# Shaping a nanobody against a DUF4351 protein

The target is a DUF4351 domain-containing protein from Streptosporangiales, and the sequence used here may be just one domain of it.

Target sequence: MASRTYEYKSEFARKYVAEGEARGEARGEARGMAKVILRAMAARGVAVSEEVRERIASCTSIDQLEAWGDRVAFVDSAEELFD

The binder is a nanobody of 119 residues, with its binding loops called CDR1, CDR2 and CDR3.

Starting design: EVQLVESGGGLVQPGGSLRLSCAASGRDLSTTGMGWFRQAPGQEREFVALIRGKSGSTDYSDSAKGRFTISRDNAKNTVYLQMNSLKPEDTGVYFCAAVGARASLGLYWGQGTQVTVSS

A model of the two together, with the target as the first chain:
């Protein structure tokens, strides 16, 4: 009984930590992708308003960030990135 | 929706030239960024050249610069890649790409045209 209760608590703790790590990795990945996108626009002198910067920097969708990353070299303005 | 159809690939000797065409249909791409990528067997698809829709400015990979020229004819909704001084290293499938119509889309791709540079 005690061994079973102990193992349950230990397994719960591992699952919670693993979920936290996976969530942290996804946020780190999204943050990294956003930085690359913003850096690419800055390198080309594309104007980036505070609103645009925040929209990109706060995005947590990997699929959306991948789409923006694919487009960024081809656009002349931040507006083209979003439309 | 857009469809991109590449043509103009073929077999050419080293030092030769080819002009690839990418005809677009389903959407007017006259103000849309477009480009060319290539993929050799066992390699990742790599950037070759792009032309931006609004400004018309171009950019090239290091391997393409000085030898390849991207251009477009908006009346024909077509983009071209003039490839000169071809080398065996240029062998691969060449894909046309266009910026997707919606922000949630990256690039639309054509089906590709084979370029083979060999003696």
């Amino acid at each position: 009984m005690a061994s079973r209760t102990y193992e349950y608590k230990s397994e719960f703790a591992r699952k919670y930590v693993a979920e936290g790590e996976a969530r942290g990795e996804a946020r780190g990945e999204a943050r990294g992708m956003a930085k690359v996108i913003l850096r690419a626009m800055a390198a080309r002198g594309v104007a980036v308003s505070e609103e645009v910067r925040e929209r990109i920097a706060s995005c947590t969708s990997i699929d959306q960030l991948e789409a923006w990353g694919d487009r960024v070299a081809f656009v002349d303005s931040a507006e083209e990135l979003f439309d | 929706e857009v469809q991109l159809v590449e043509s103009g690939g073929g077999l050419v000797q080293p030092g030769g030239s080819l002009r690839l065409s990418c005809a677009a249909s389903g959407r007017d791409l006259s103000t849309t960024g477009m480009g060319w990528f290539r993929q050799a067997p066992g390699q990742e698809r790599e950037f070759v050249a792009l032309i931006r829709g609004k400004s018309g400015s171009t950019d090239y990979s290091d391997s393409a610069k000085g030898r390849f020229t991207i251009s477009r004819d908006n009346a024909k909704n077509t983009v071209y890649l003039q490839m000169n001084s071809l080398k065996p290293e240029d062998t691969g499938v060449y894909f046309c790409a266009a910026v997707g119509a919606r922000a949630s889309l990256g690039l639309y791709w054509g089906q590709g045209t084979q370029v083979t540079v060999s003696s």

The site lies mostly toward the target's C-terminus. It takes in a helical stretch bearing Gln64, Arg71, Ala73 and Phe74, a loop with Asp76, and the end of the chain from Glu80 to Asp83, along with Arg44 from an earlier helix. Residues are numbered sequentially along each chain, without an antibody numbering scheme.

All structures and outcomes here are computed predictions, and none has been tested by experiment. Each mutant carries one change to the nanobody and is compared with the working design, the best one found up to that point.

## Around the rim of the interface

What happens when Ser57 in CDR2 goes to Thr? The change is predicted to be neutral. Serine only grazes the target's Asp76, and threonine does the same. The added methyl group seems to find nothing to gain or disturb, so the starting sequence remains the working design.

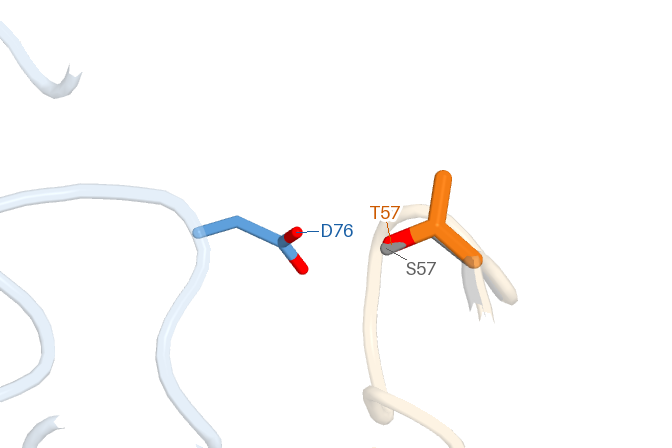
Ser57 to Thr beside the target's Asp76, with the old side chain in gray, the new one in orange and target residues in blue. Only one of the repeated predictions is pictured each time, with dashes for its possible hydrogen bonds; the description keeps to bonds found in a majority of the models.

How does the nanobody take Gly33 to Trp in CDR1? The predicted effect is strongly negative. Glycine sits just within reach of the target's Phe74, and with tryptophan there the complex can no longer be modelled with confidence. A likely reading is that so large a ring has no room this close to the target.

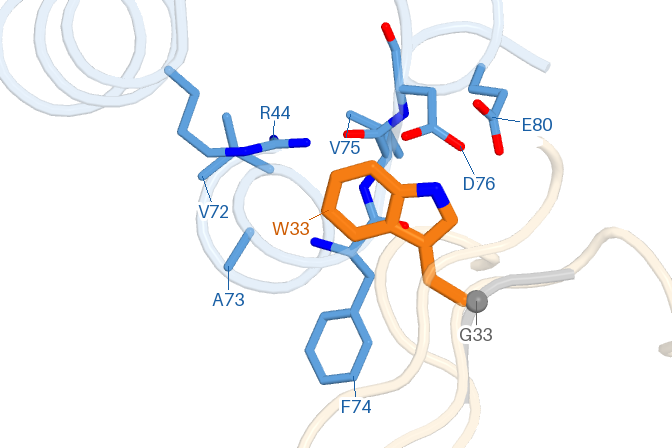
Gly33 to Trp, laid onto the earlier pose near the target's Ala73, Phe74, Val75 and Asp76.

And Leu105 to Phe, in CDR3? This is predicted to be tolerated, with no real gain, and leucine stays. Either residue hydrogen-bonds to the target's Arg71 through its own backbone. That bond needs no particular side chain, which may be why trading one hydrophobic group for another matters so little.

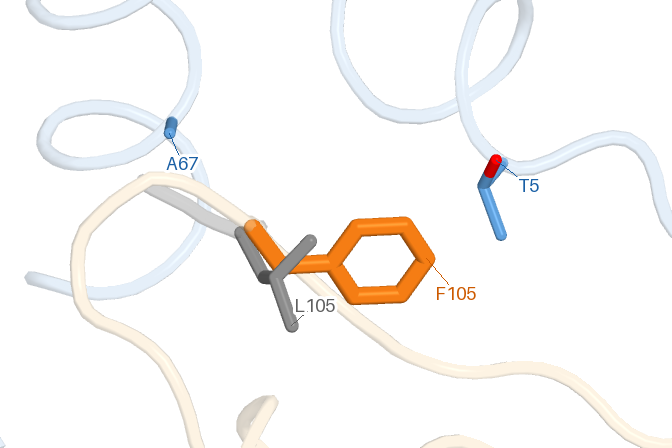
Leu105 to Phe, with the target's Thr5 and Ala67.

Back in CDR2, what comes of Ser55 to Ala? It is predicted to be deleterious. Serine engages the target's Asp76 through both its backbone and its hydroxyl, whereas alanine keeps only the backbone bond. A hydroxyl is a good partner for a carboxylate, and losing it probably accounts for the setback.

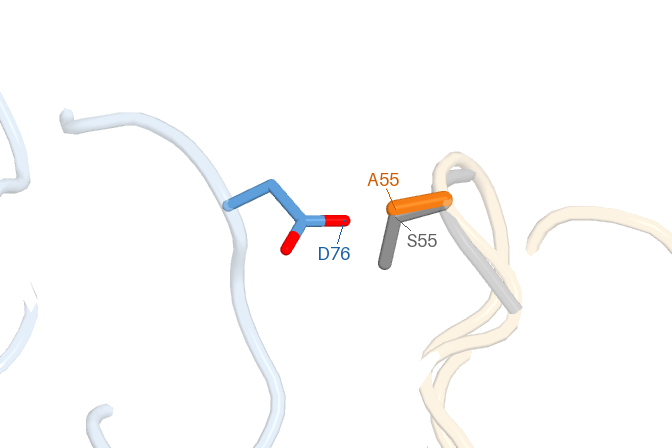
Ser55 to Ala next to the target's Asp76.

What about a charge in CDR3, with Leu105 to Glu? The change is predicted to be beneficial, and this mutant becomes the working design. The backbone bond to the target's Arg71 persists and glutamate shows no new contact, so the contacts leave the gain unexplained. An acid might suit the surroundings of an arginine better than leucine or phenylalanine does, but no salt bridge appears.

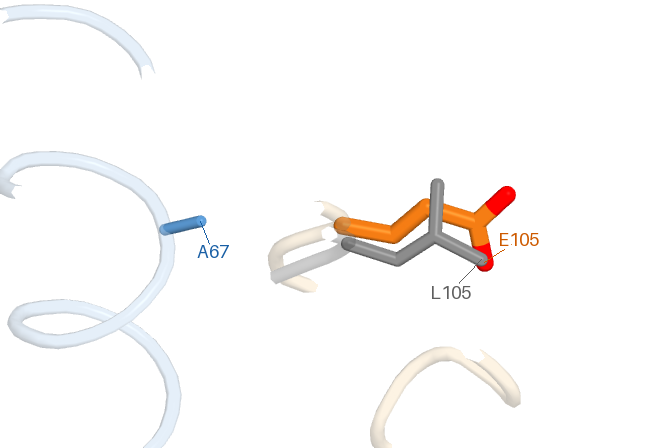
Leu105 to Glu near the target's Ala67.

With Glu105 in place, how does Lys54 to Asn fare in CDR2? Its predicted effect is positive, and the working design now carries Asn54 and Glu105. Lys54, which began with a backbone bond to the target's Asp76, by this stage lies against Glu80 and forms a salt bridge with Asp83. Asparagine gives those up for a hydrogen bond to Glu80. Perhaps a short amide fits here better than a long, flexible lysine, since exposed salt bridges are often worth less than they appear.

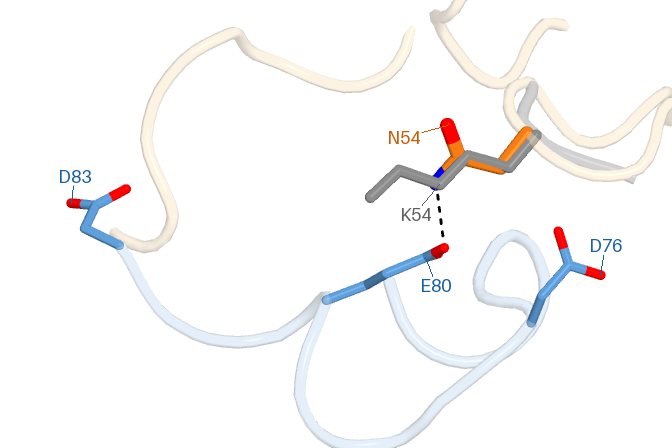
Lys54 to Asn among the target's Asp76, Glu80 and Asp83.

## Facing the target's Phe74 and Phe82

What follows from Val99 to Ala in CDR3? The mutant is predicted to be at a disadvantage. Valine rests against both Arg71 and Phe74 of the target, while alanine loses Phe74 and only brushes Arg71. The branched side chain apparently fills space between the aromatic ring and the arginine that a lone methyl cannot.

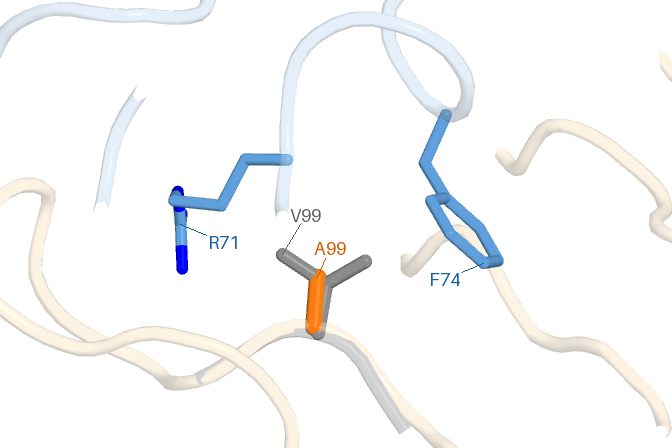
Val99 to Ala with the target's Arg71 and Phe74.

Then what of a larger side chain in CDR2, Leu50 to Trp? This is predicted to be highly damaging. Leucine nestles against the target's Ala73 and Phe74. Tryptophan still meets Phe74, adds a hydrogen bond to its backbone, and the nanobody's Phe47 now reaches that residue too, but the contact with Ala73 is gone. The new contacts evidently do not make up for the way leucine fits this spot.

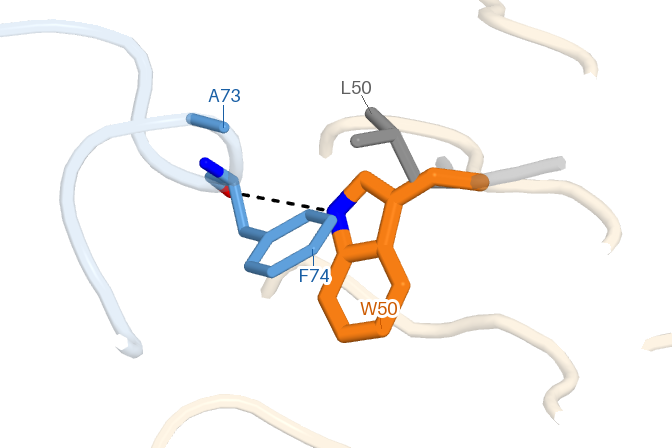
Leu50 to Trp against the target's Ala73 and Phe74.

The target ends in an aspartate, so how does Ala103 to Lys in CDR3 turn out? The predicted effect is sharply negative. In the working design, alanine leans on the target's Phe82 while its backbone hydrogen-bonds to Gln64 and Asp83. Lysine lies along Phe82 and Asp83 and bonds to the backbone of Phe82, but it loses the original hydrogen bonds and forms no salt bridge. The long side chain probably keeps the loop from sitting as it did.

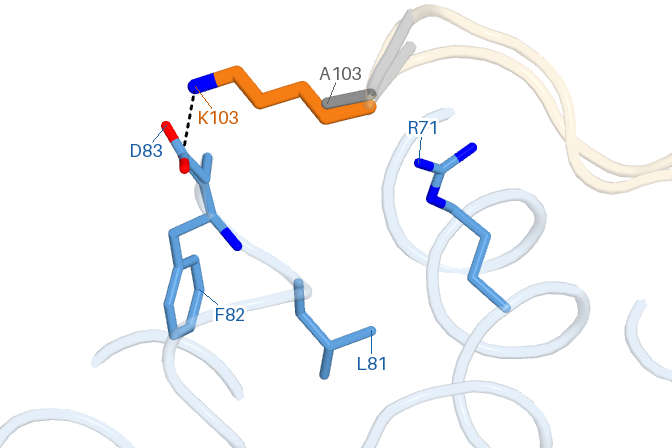
Ala103 to Lys near the target's Leu81, Phe82 and Asp83.

Is the answer different for Ala103 to Thr? This too is predicted to be deleterious, though less severely. Threonine keeps the backbone bond to the target's Gln64 and touches Leu81, Phe82 and Asp83, but its hydroxyl replaces the backbone as the partner of Asp83. Together with lysine, this suggests that a small side chain best preserves the backbone bonds, even when a larger one touches more of the target.

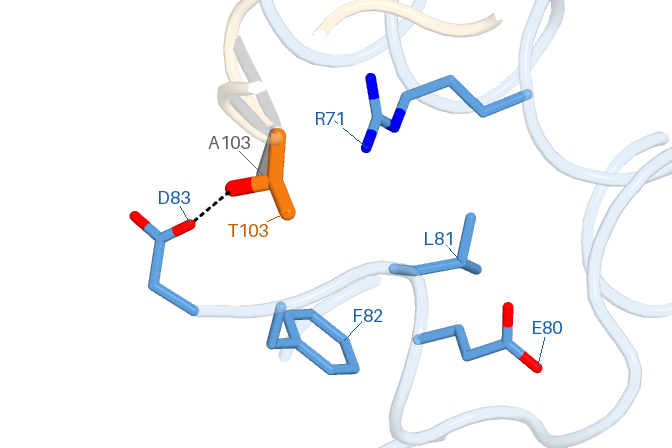
Ala103 to Thr near the target's Glu80, Leu81, Phe82 and Asp83.

Returning to CDR1, what does Gly33 to Tyr do? It is predicted to be very damaging. The faint contact of glycine with the target's Phe74 gives way to a complex with no reliable arrangement, just as with tryptophan. Both results point to a lack of room for an aromatic ring, although small side chains remain untested.

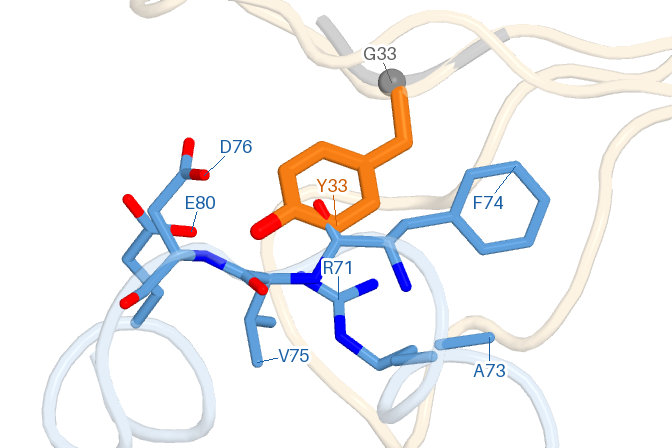
Gly33 to Tyr, laid onto the earlier pose near the target's Arg71, Ala73, Phe74 and Asp76.

And if Leu50 goes to Val, a smaller residue? A large negative effect is predicted. Valine still reaches the target's Phe74 but not Ala73, and over in CDR3, Glu105 loses its backbone bond to Arg71. Since the larger and the smaller replacement both forfeit Ala73, the position seems to call for the particular length and shape of leucine.

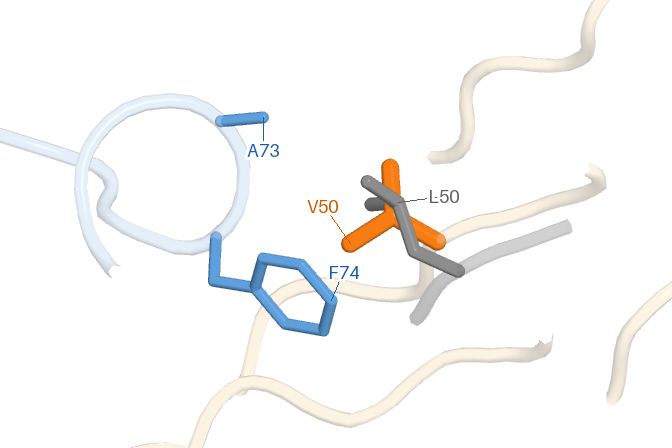
Leu50 to Val against the target's Ala73 and Phe74.

## The loops at the target's Arg71 and Asp76

What is the effect of Ser104 to Gly in CDR3? The change is predicted to be strongly deleterious. Serine and glycine alike only skim the target's Gln64 and Ala67, so the contacts offer no explanation. One possibility is that glycine, with its freer backbone, loosens a loop whose neighboring residues must line up their backbones with the target.

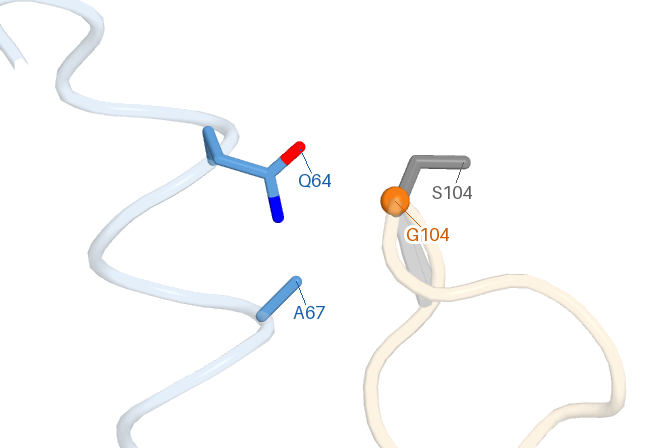
Ser104 to Gly near the target's Gln64 and Ala67.

How about the reverse kind of change, Gly100 to Phe? Here the predicted effect is heavily negative. Glycine hydrogen-bonds through its backbone to the target's Arg71, whereas phenylalanine hardly reaches it and the nanobody shifts on the target. Arg102 and Glu105 also lose their backbone bonds to Arg71, while Gly106 picks one up. The ring appears to upset the whole arrangement of CDR3 around that arginine.

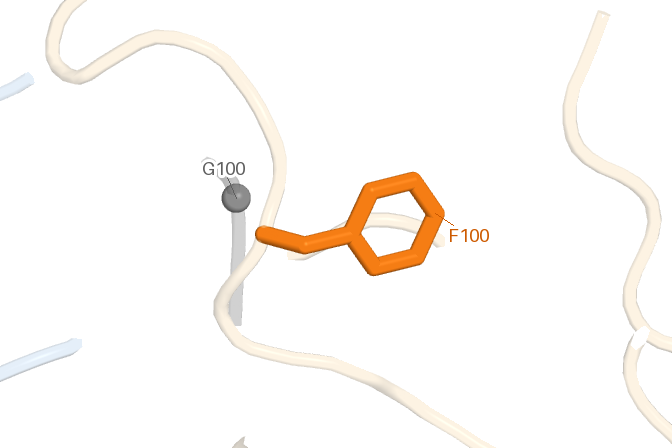
Gly100 to Phe, with the old binder laid onto the new pose and no target residue close enough to be drawn.

In CDR2, where does Ser55 to Thr lead? It is predicted to be neutral, and serine is retained. Threonine preserves the backbone and hydroxyl bonds to the target's Asp76 and adds some packing against it, to no clear benefit. Set beside the alanine mutant, this supports the idea that the hydroxyl is what counts.

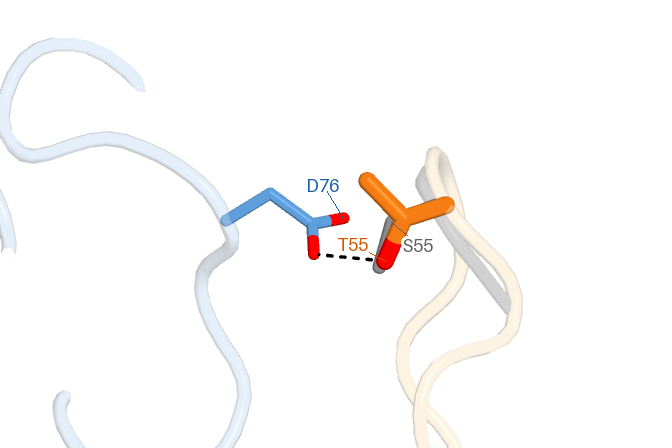
Ser55 to Thr next to the target's Asp76.

The nanobody's Arg52 sits near the target's Arg44, another positive charge, so what happens with Arg52 to Phe? The mutant is predicted to be severely damaged. Despite the like charges, arginine lies against the target's Arg44, Phe74 and Asp76 and hydrogen-bonds to the backbone of Ala73. With phenylalanine, no trustworthy placement of the nanobody emerges. The reach and hydrogen bonding of arginine probably outweigh any repulsion, and a plain aromatic ring cannot donate that bond.

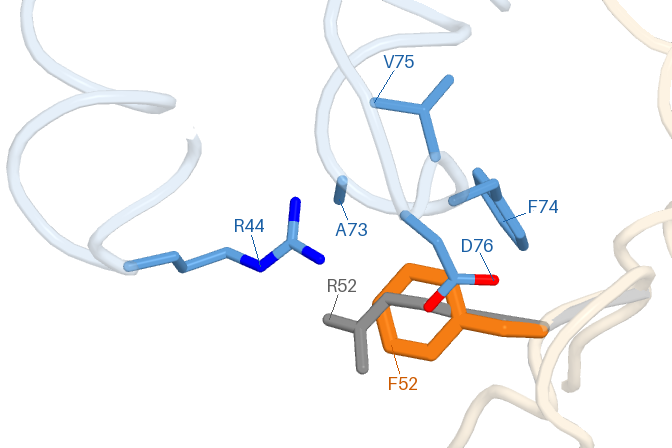
Arg52 to Phe, laid onto the earlier pose near the target's Arg44, Ala73, Phe74 and Asp76.

What about an acid facing the target's Arg71, as in Gly100 to Glu? This is predicted to be highly deleterious. In place of the backbone bond that glycine makes to Arg71, there is no dependable model of the complex at all. Because an acid and an aromatic both fare so poorly, the position probably needs either the tiny size of glycine or the backbone shapes it allows.

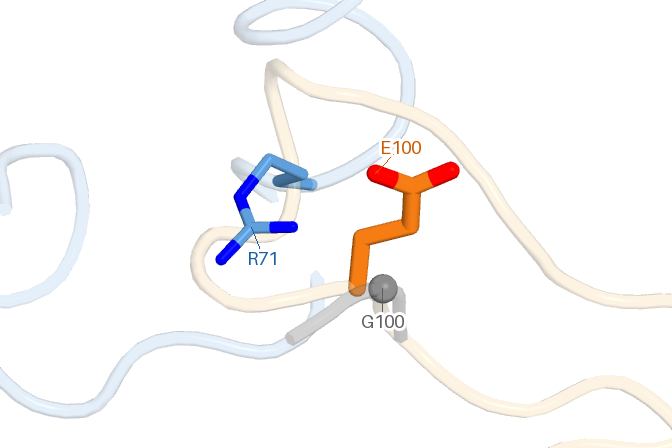
Gly100 to Glu, laid onto the earlier pose beside the target's Arg71.

One residue along, what does Ala101 to Ser bring? The predicted effect is negative. Both residues make only glancing contact with the target's Asp83, and the added hydroxyl finds no partner on the target. The contacts do not show why the design suffers.

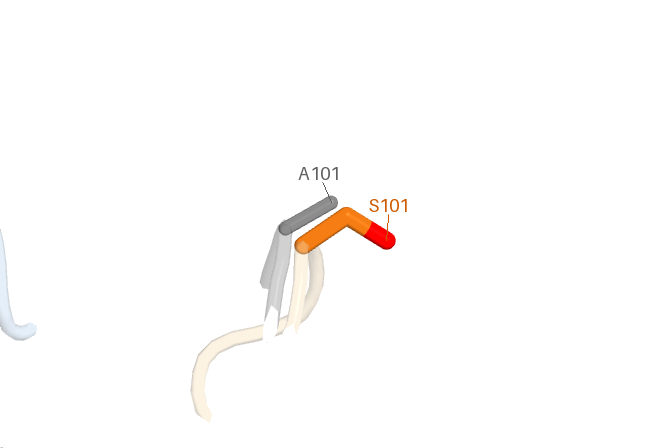
Ala101 to Ser, with the old binder laid onto the new pose and no target residue near enough to be shown.

And what becomes of the design when Arg102 goes to Ser? The change is predicted to be very damaging. Yet the backbone bond to the target's Arg71 survives, so no lost contact accounts for it. The arginine side chain may support the loop or complement the acidic end of the target from a distance, but both ideas are conjecture.

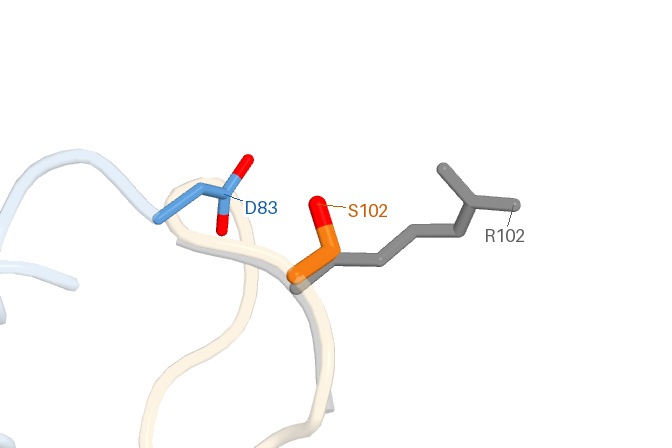
Arg102 to Ser near the target's Asp83.

## What this target wants from a binder

The best design overall carries Leu105 to Glu and Lys54 to Asn. It is predicted to be far better than the starting design, with moderate confidence in its modelled interface.

Final design: EVQLVESGGGLVQPGGSLRLSCAASGRDLSTTGMGWFRQAPGQEREFVALIRGNSGSTDYSDSAKGRFTISRDNAKNTVYLQMNSLKPEDTGVYFCAAVGARASEGLYWGQGTQVTVSS

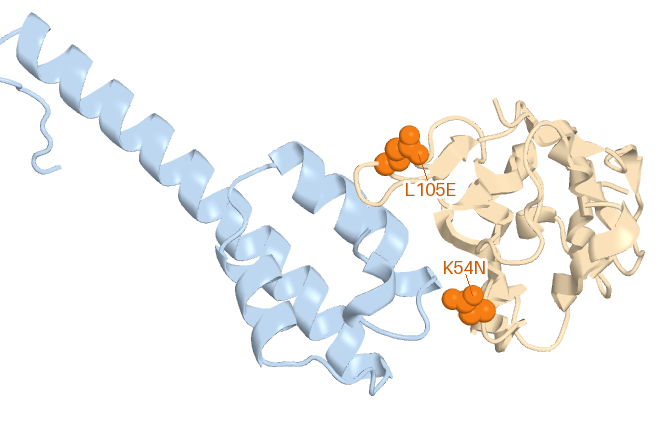
The whole final complex, with the target in pale blue, the nanobody in pale orange and the changed side chains, Asn54 and Glu105, as orange spheres.

The predictions favor a closely fitted hydrophobic surface around the target's Phe74, with leucine at nanobody position 50 and valine at 99. The nanobody's Phe37 and Leu107 also touch that ring, though neither is varied here. Arg52 is favored alongside them, despite its like-charged neighbor on the target.

In CDR3, the predictions favor a loop that offers its backbone to the target's Arg71, Gln64 and Asp83. That means glycine at 100 and alanine at 103, with Ala101, Arg102 and Ser104 retained even though their side chains show little contact. At 105, glutamate is preferred to leucine or phenylalanine.

Toward the target's acidic residues, the predictions favor short, neutral hydrogen-bonding groups: serine or threonine at 55 for Asp76, and asparagine at 54 for Glu80. Position 57 accepts serine or threonine.

They disfavor aromatic rings at 33, 52 and 100, a larger or smaller residue at 50, trimming at 99, growth at 103 and added flexibility at 104. An opposite charge placed near a charged target residue is no guarantee of improvement, as Glu100 and Lys103 show, and extra contacts count for little in these predictions when they displace the existing fit.